# A minibinder against Spirochaetales cytidylate kinase

The starting design, a 68-residue minibinder, lay with its second strand along an edge strand of the target, cytidylate kinase from Spirochaetales. Its first helix rested against the neighbouring target helix.

Target: MRIAISGKSGCGNTTVSTMVAERLGYPMINYTFRTMAKERGIDFWEFHRMAEKDDSIDRELDERQIALAMAQENCVLGSRLAIWMLEEADVKIYLTASVEERARRIFRREGGEPGKKLEETRERDAFDSARYARIYGIDNNDASRADMVIDTEGRTPEEVTDIIISYVSRGVTLGAHVHGRDCTKKNR

Starting binder: RVEYVLEYEEDGRERRIILRERRALPLDALLEIAEAVVRSLRAAARRAGRALRDPRIRLYQAGDRASR

This is the structural model for those sequences.
Amino acid sequence: MRIAISGKSGCGNTTVSTMVAERLGYPMINYTFRTMAKERGIDFWEFHRMAEKDDSIDRELDERQIALAMAQENCVLGSRLAIWMLEEADVKIYLTASVEERARRIFRREGGEPGKKLEETRERDAFDSARYARIYGIDNNDASRADMVIDTEGRTPEEVTDIIISYVSRGVTLGAHVHGRDCTKKNR
Amino acid sequence: RVEYVLEYEEDGRERRIILRERRALPLDALLEIAEAVVRSLRAAARRAGRALRDPRIRLYQAGDRASR
């Protein structure tokens, strides 16, 4: 079973994806922009500047994440675009929270100027949305591709993970083990 | 295509979980998800030092509110 988890910055996507992978005993796909730079022997900041000028680097990152996920029978891929890019995912989950809540979560994690974090979060959202539309024609405000959309406001990562596990384990809970099969087919 | 909506109220705000399934889910699978939400609501009330009132969770199929 391959699980794709997406959400805007500050939705808890990375933390929840890690916890879901741990609870299921699945590998988590952990191929990042920094991983790419390291493989190429390029300084991270130099590679970042190259990527700003070349959309093909963003495409290559997403393609490598898909290839790594497709090499696994079971995995979790957590990224801002996973539910759109990993079309073969058996389960597609989208996490939501208000921009105010996401800004608070980001501030707790990163620190910085408290009065500016909301504005920075809005700017990041706008930059990301414009980039996804330009590169892929994806509207990351449209969660219609997700099998499950979860409002995470007021929830801890553990609580969100519990809800996801209850959802994805429904095939196992209904009796017959689904060995190497699509677990979204509940009545098998 | 079958869409289920799990709605609940917390601190005067309505929240929801949306499920978009290719096939109808068994009732016990839907109730398991609802139980995870109830556990979360109880945990949140305890963190806030509040007594939990009976949580009101509405589970329905989109377009058919009579068959919950």

Below, residues numbered up to 68 belong to the binder and higher numbers to the target. Strand 2 made backbone hydrogen bonds with the target's D147 and V149, while I17, L19, I33, A36 and V37 covered a patch around M148, I150, I163 and Y167. All structures and effects came from computation, and none was measured by experiment.

## Strand 2 and helix 1

When introduced into this binder, R15->K was predicted to improve binding. The arginine on strand 2 had touched the target's E153 but sat near the like-charged R155. In a shifted pose, lysine lay against D151 and hydrogen-bonded to the E153 backbone. These contacts may have outweighed the loss of a hydrogen bond between S40 and E159. The edit was carried forward.

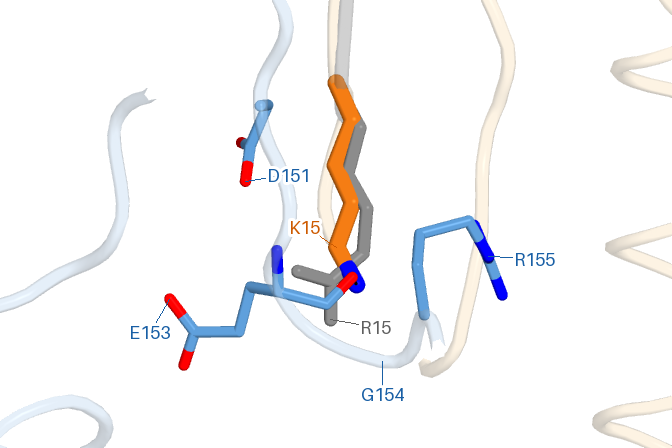
R15->K beside target D151, E153 and R155, with the old side chain gray, the new one orange and target residues blue. Throughout, dashed lines are the polar contacts of just the one model drawn; the description keeps to bonds found in a majority of the models.

A36->V was expected to come out ahead of the running best. Alanine on helix 1 had reached only I163, whereas valine also met D162 as the binder resettled. Its two extra methyl groups probably filled space between the helices. This edit was also kept.

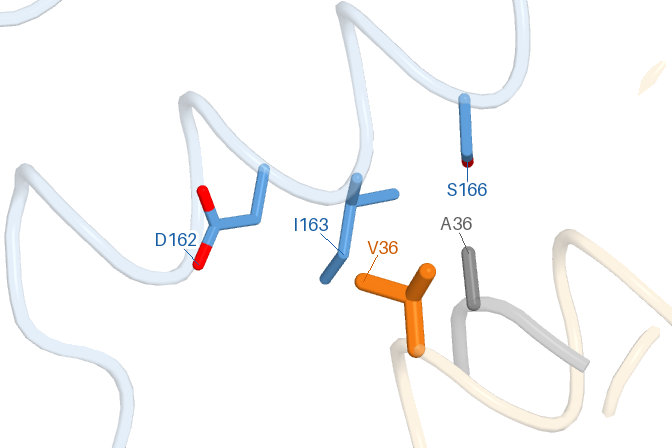
A36->V with target D162, I163 and S166.

From what the model said, L19->I likely diminished binding greatly. Both side chains touched M148 and Y167, but the binder moved, and E21 lost its hydrogen bond and packing with Y167 and its salt bridge with R170. Branching closer to the backbone may have displaced this end of strand 2.

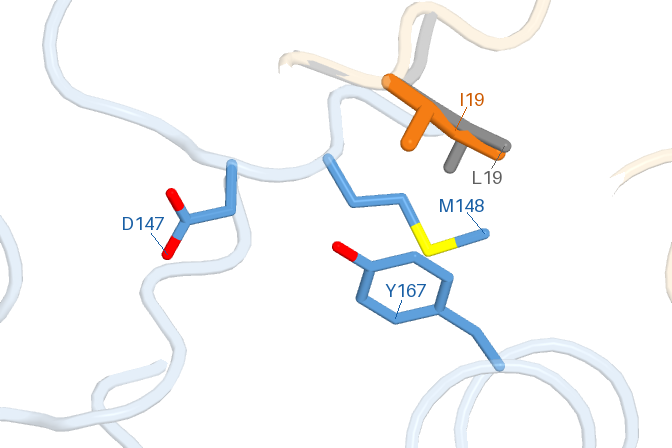
L19->I with target D147, M148 and Y167.

With R16->Q, the binder was predicted to bind much worse. R16 had made a backbone hydrogen bond with D151, while glutamine only grazed V149 and D151. R20 also lost a hydrogen bond to the A146 backbone. Glutamine has the same backbone groups as arginine, so the strand pairing probably suffered indirectly.

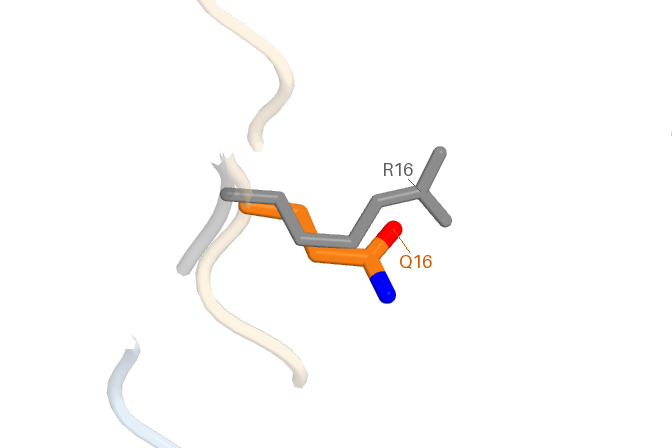
R16->Q, with no target residue near enough to draw.

Were the binder to take on R13->H, the predicted result would be a loss of binding. The salt bridge from strand 2 to E153 disappeared, as did R20's bond to A146. Histidine, shorter and mostly uncharged, seemed unable to replace arginine here.

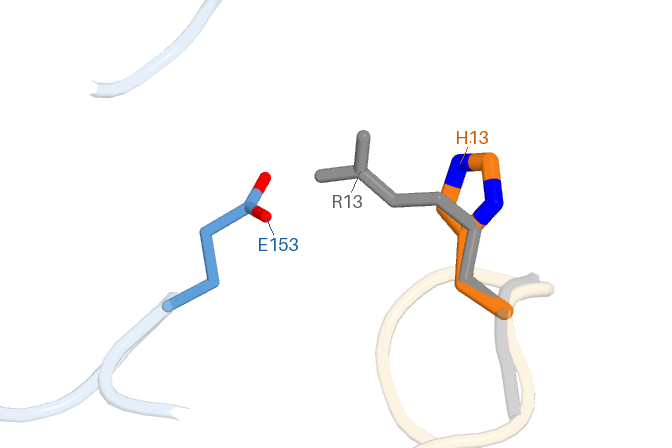
R13->H with target E153.

## The loop and the two strands

Introducing R23->K impaired predicted binding. Neither residue held a lasting contact with the target from this loop position, so the contacts did not explain the loss.

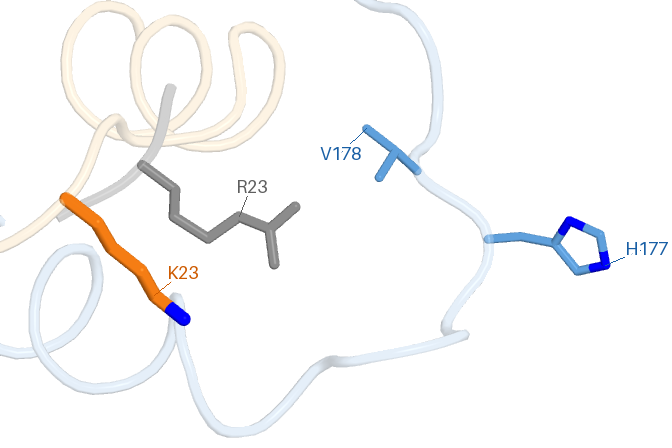
R23->K with target H177 and V178.

Y8->W was expected to finish ahead of the running best. Tyrosine on strand 1 had brushed D151 and R155, and tryptophan brushed only R155. The larger ring might have steadied the binder's own fold, but the contacts showed no clear cause. W8 joined K15 and V36 in the running best.

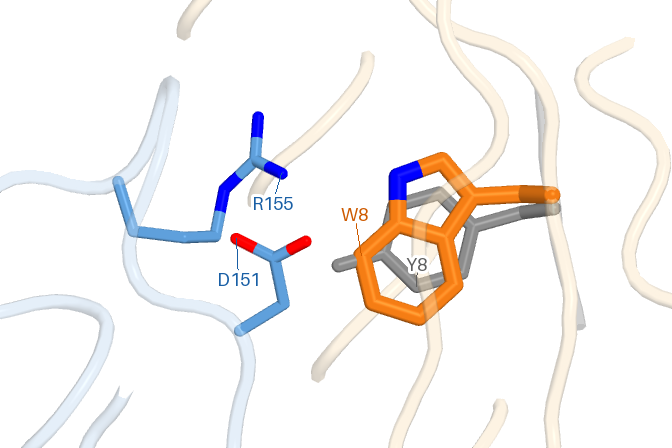
Y8->W with target D151 and R155.

According to the model, E10->V likely weakened binding severely. Valine could not maintain strand 1's salt bridge with R155. The binder shifted, and R13's salt bridge and K15's backbone-directed hydrogen bond to E153 went too. New contacts, including a K15 salt bridge with E153, apparently could not compensate.

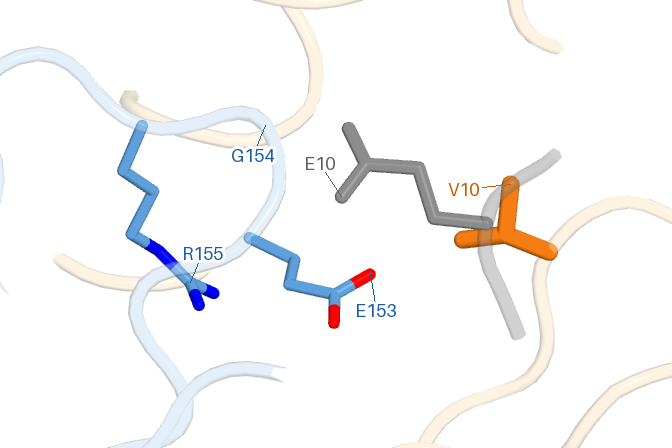
E10->V with target E153, G154 and R155.

With R23->E, the binder was predicted to bind about equally well, and the edit was not kept. The binder moved, but the loop residue still had no stable partner. Since charge reversal was tolerated and lysine was not, no simple charge preference emerged.

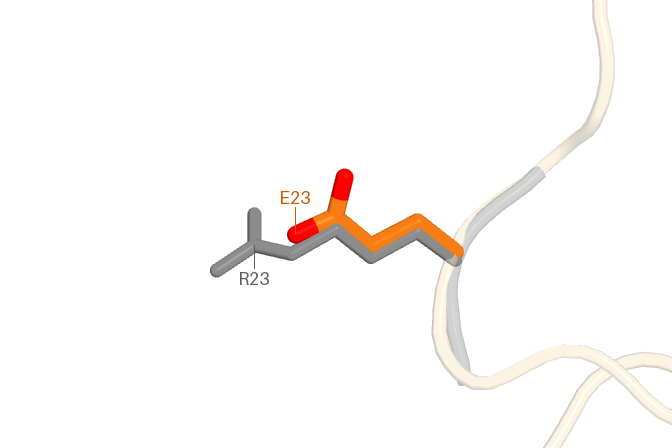
R23->E, with the old binder overlaid on the new pose and no target residue near enough to draw.

Were the binder to adopt I17->S, a large loss of binding would be expected. Isoleucine had nestled among M148, I150 and I163, whereas small, polar serine only skimmed V149. Leaving that hydrophobic patch unfilled probably drove the rearrangement that followed, which added helix 1 contacts but broke the salt bridges of E10 and R13.

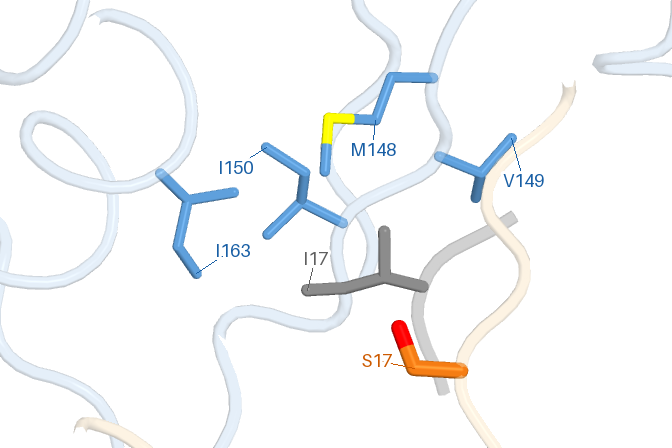
I17->S with target M148, V149, I150 and I163.

When introduced, V2->I had essentially no effect on predicted binding. Neither side chain engaged the target from this part of strand 1, and valine stayed.

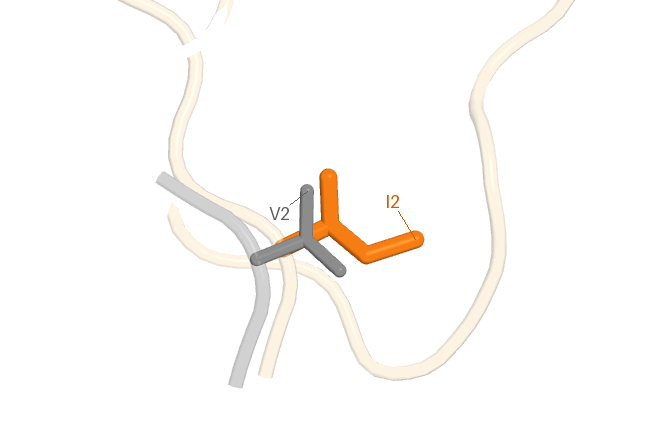
V2->I, with no target residue near enough to draw.

The reversion K15->R was expected to come out level with the running best. Arginine again sat near R155, but in this shifted pose it kept lysine's contacts with D151 and E153, including the hydrogen bond. With V36 and W8 present, making those contacts seemed to matter more than which basic residue made them. K15 was retained.

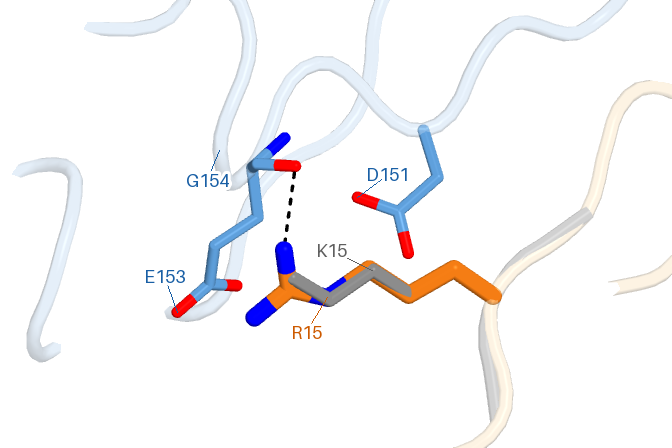
K15->R with target D151, E153 and G154, the old binder overlaid on the new pose.

## Around the target's R155 and its edge strand

By the model's account, S40->Y likely reduced binding sharply. Serine on helix 1 had fitted against R155 and E159 and hydrogen-bonded to R155. With tyrosine, the binder could not be placed reliably, so its contacts were unknown. The ring may have been too large for this spot.

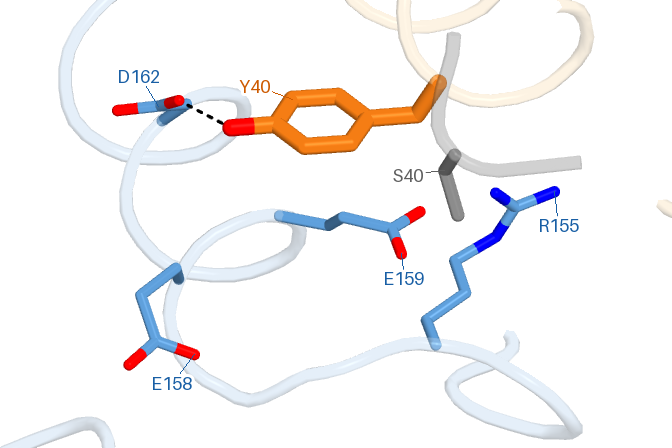
S40->Y with target R155, E158, E159 and D162.

With E10->K, the binder was predicted to bind far worse. As with valine, the R155 salt bridge vanished, R13 let go of E153, and K15 traded its hydrogen bond for a salt bridge. The similar outcomes of a neutral and a positive replacement suggested that losing the acid was the main cost.

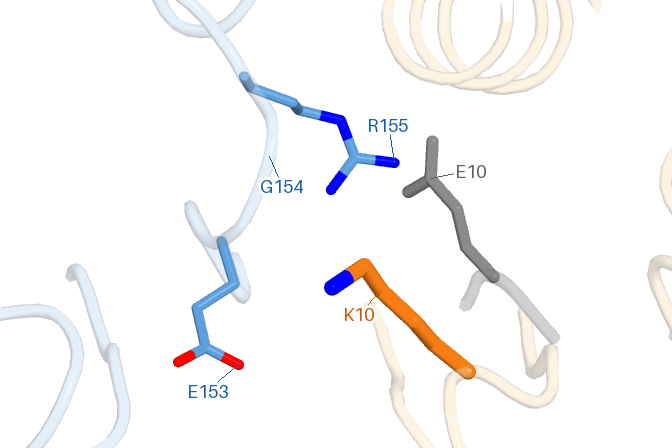
E10->K with target E153, G154 and R155.

Were the binder to take on K15->V, the model would predict weaker binding. In an altered pose, valine still touched D151 but lost E153. Unlike lysine and arginine, it had neither the reach nor a side-chain hydrogen-bond donor, which probably explained the difference.

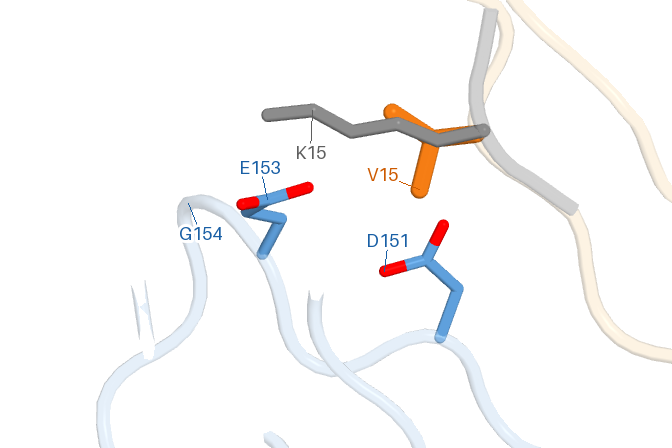
K15->V with target D151, E153 and G154.

Introducing R20->Y greatly impaired predicted binding. Tyrosine kept the backbone pairing with D147 and leaned on S144, but lacked arginine's hydrogen bond to the A143 backbone. The binder shifted, gaining helix 1 contacts while losing the R16 bond to D151 and the E21 bond to Y167. Arginine may therefore have helped hold the whole strand in place.

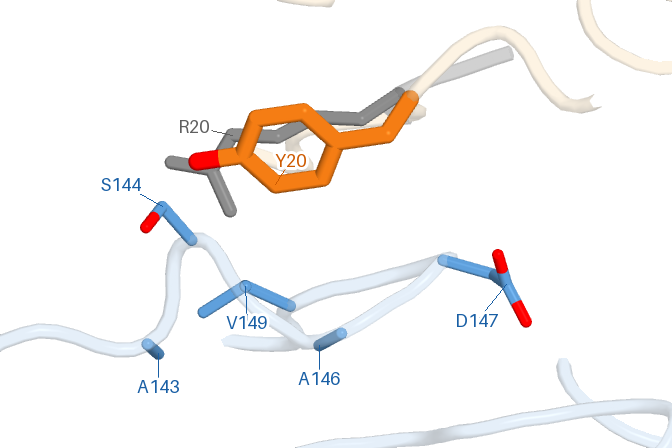
R20->Y with target A143, S144, A146 and D147.

I17->W was expected to fall far behind the running best. Tryptophan kept I150 and I163 but exchanged M148 for D151. As the binder moved, I33 came away from S166 and Y167, and E21 stopped resting against Y167. Taken with serine's result, this suggested a site that needed hydrophobic bulk but had limited room.

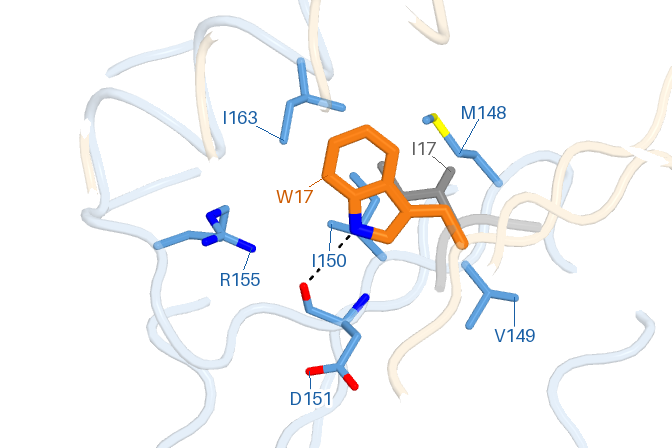
I17->W with target M148, I150, D151 and I163.

## What the target wants from a binder

The best design overall carried Y8->W, R15->K and A36->V. It was predicted to bind far better than the start, with a confidently modelled interface.

Final binder: RVEYVLEWEEDGREKRIILRERRALPLDALLEIAEVVVRSLRAAARRAGRALRDPRIRLYQAGDRASR

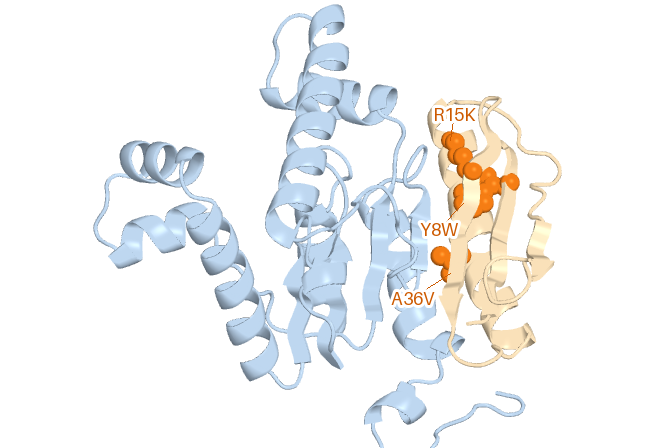
The final complex, with the target pale blue, the binder pale orange and side chains differing from the start as orange spheres.

The predictions favored a binder strand paired through R16, I18 and R20 with the target's D151, V149 and D147. Beside it, they favored closely fitted aliphatic side chains: isoleucine at 17 and leucine at 19 over M148, I150, I163 and Y167, and valine at 36 against D162 and I163.

At the polar rim, they favored an acid at 10 for R155, arginine at 13 for E153, a long basic residue at 15 for the E153 backbone, and arginine at 20 for the A143 backbone. Small, polar serine suited position 40. Arginine at 16 and tryptophan at 8 were preferred for less clear reasons. E21, I33, V37 and R47 also contacted the target but were never varied.

The predictions argued against removing the salt bridges at 10 and 13, placing large rings at 17, 20 or 40, and shrinking 17. Even leucine to isoleucine at 19 was costly, so chemical similarity alone was a poor guide on the paired strand.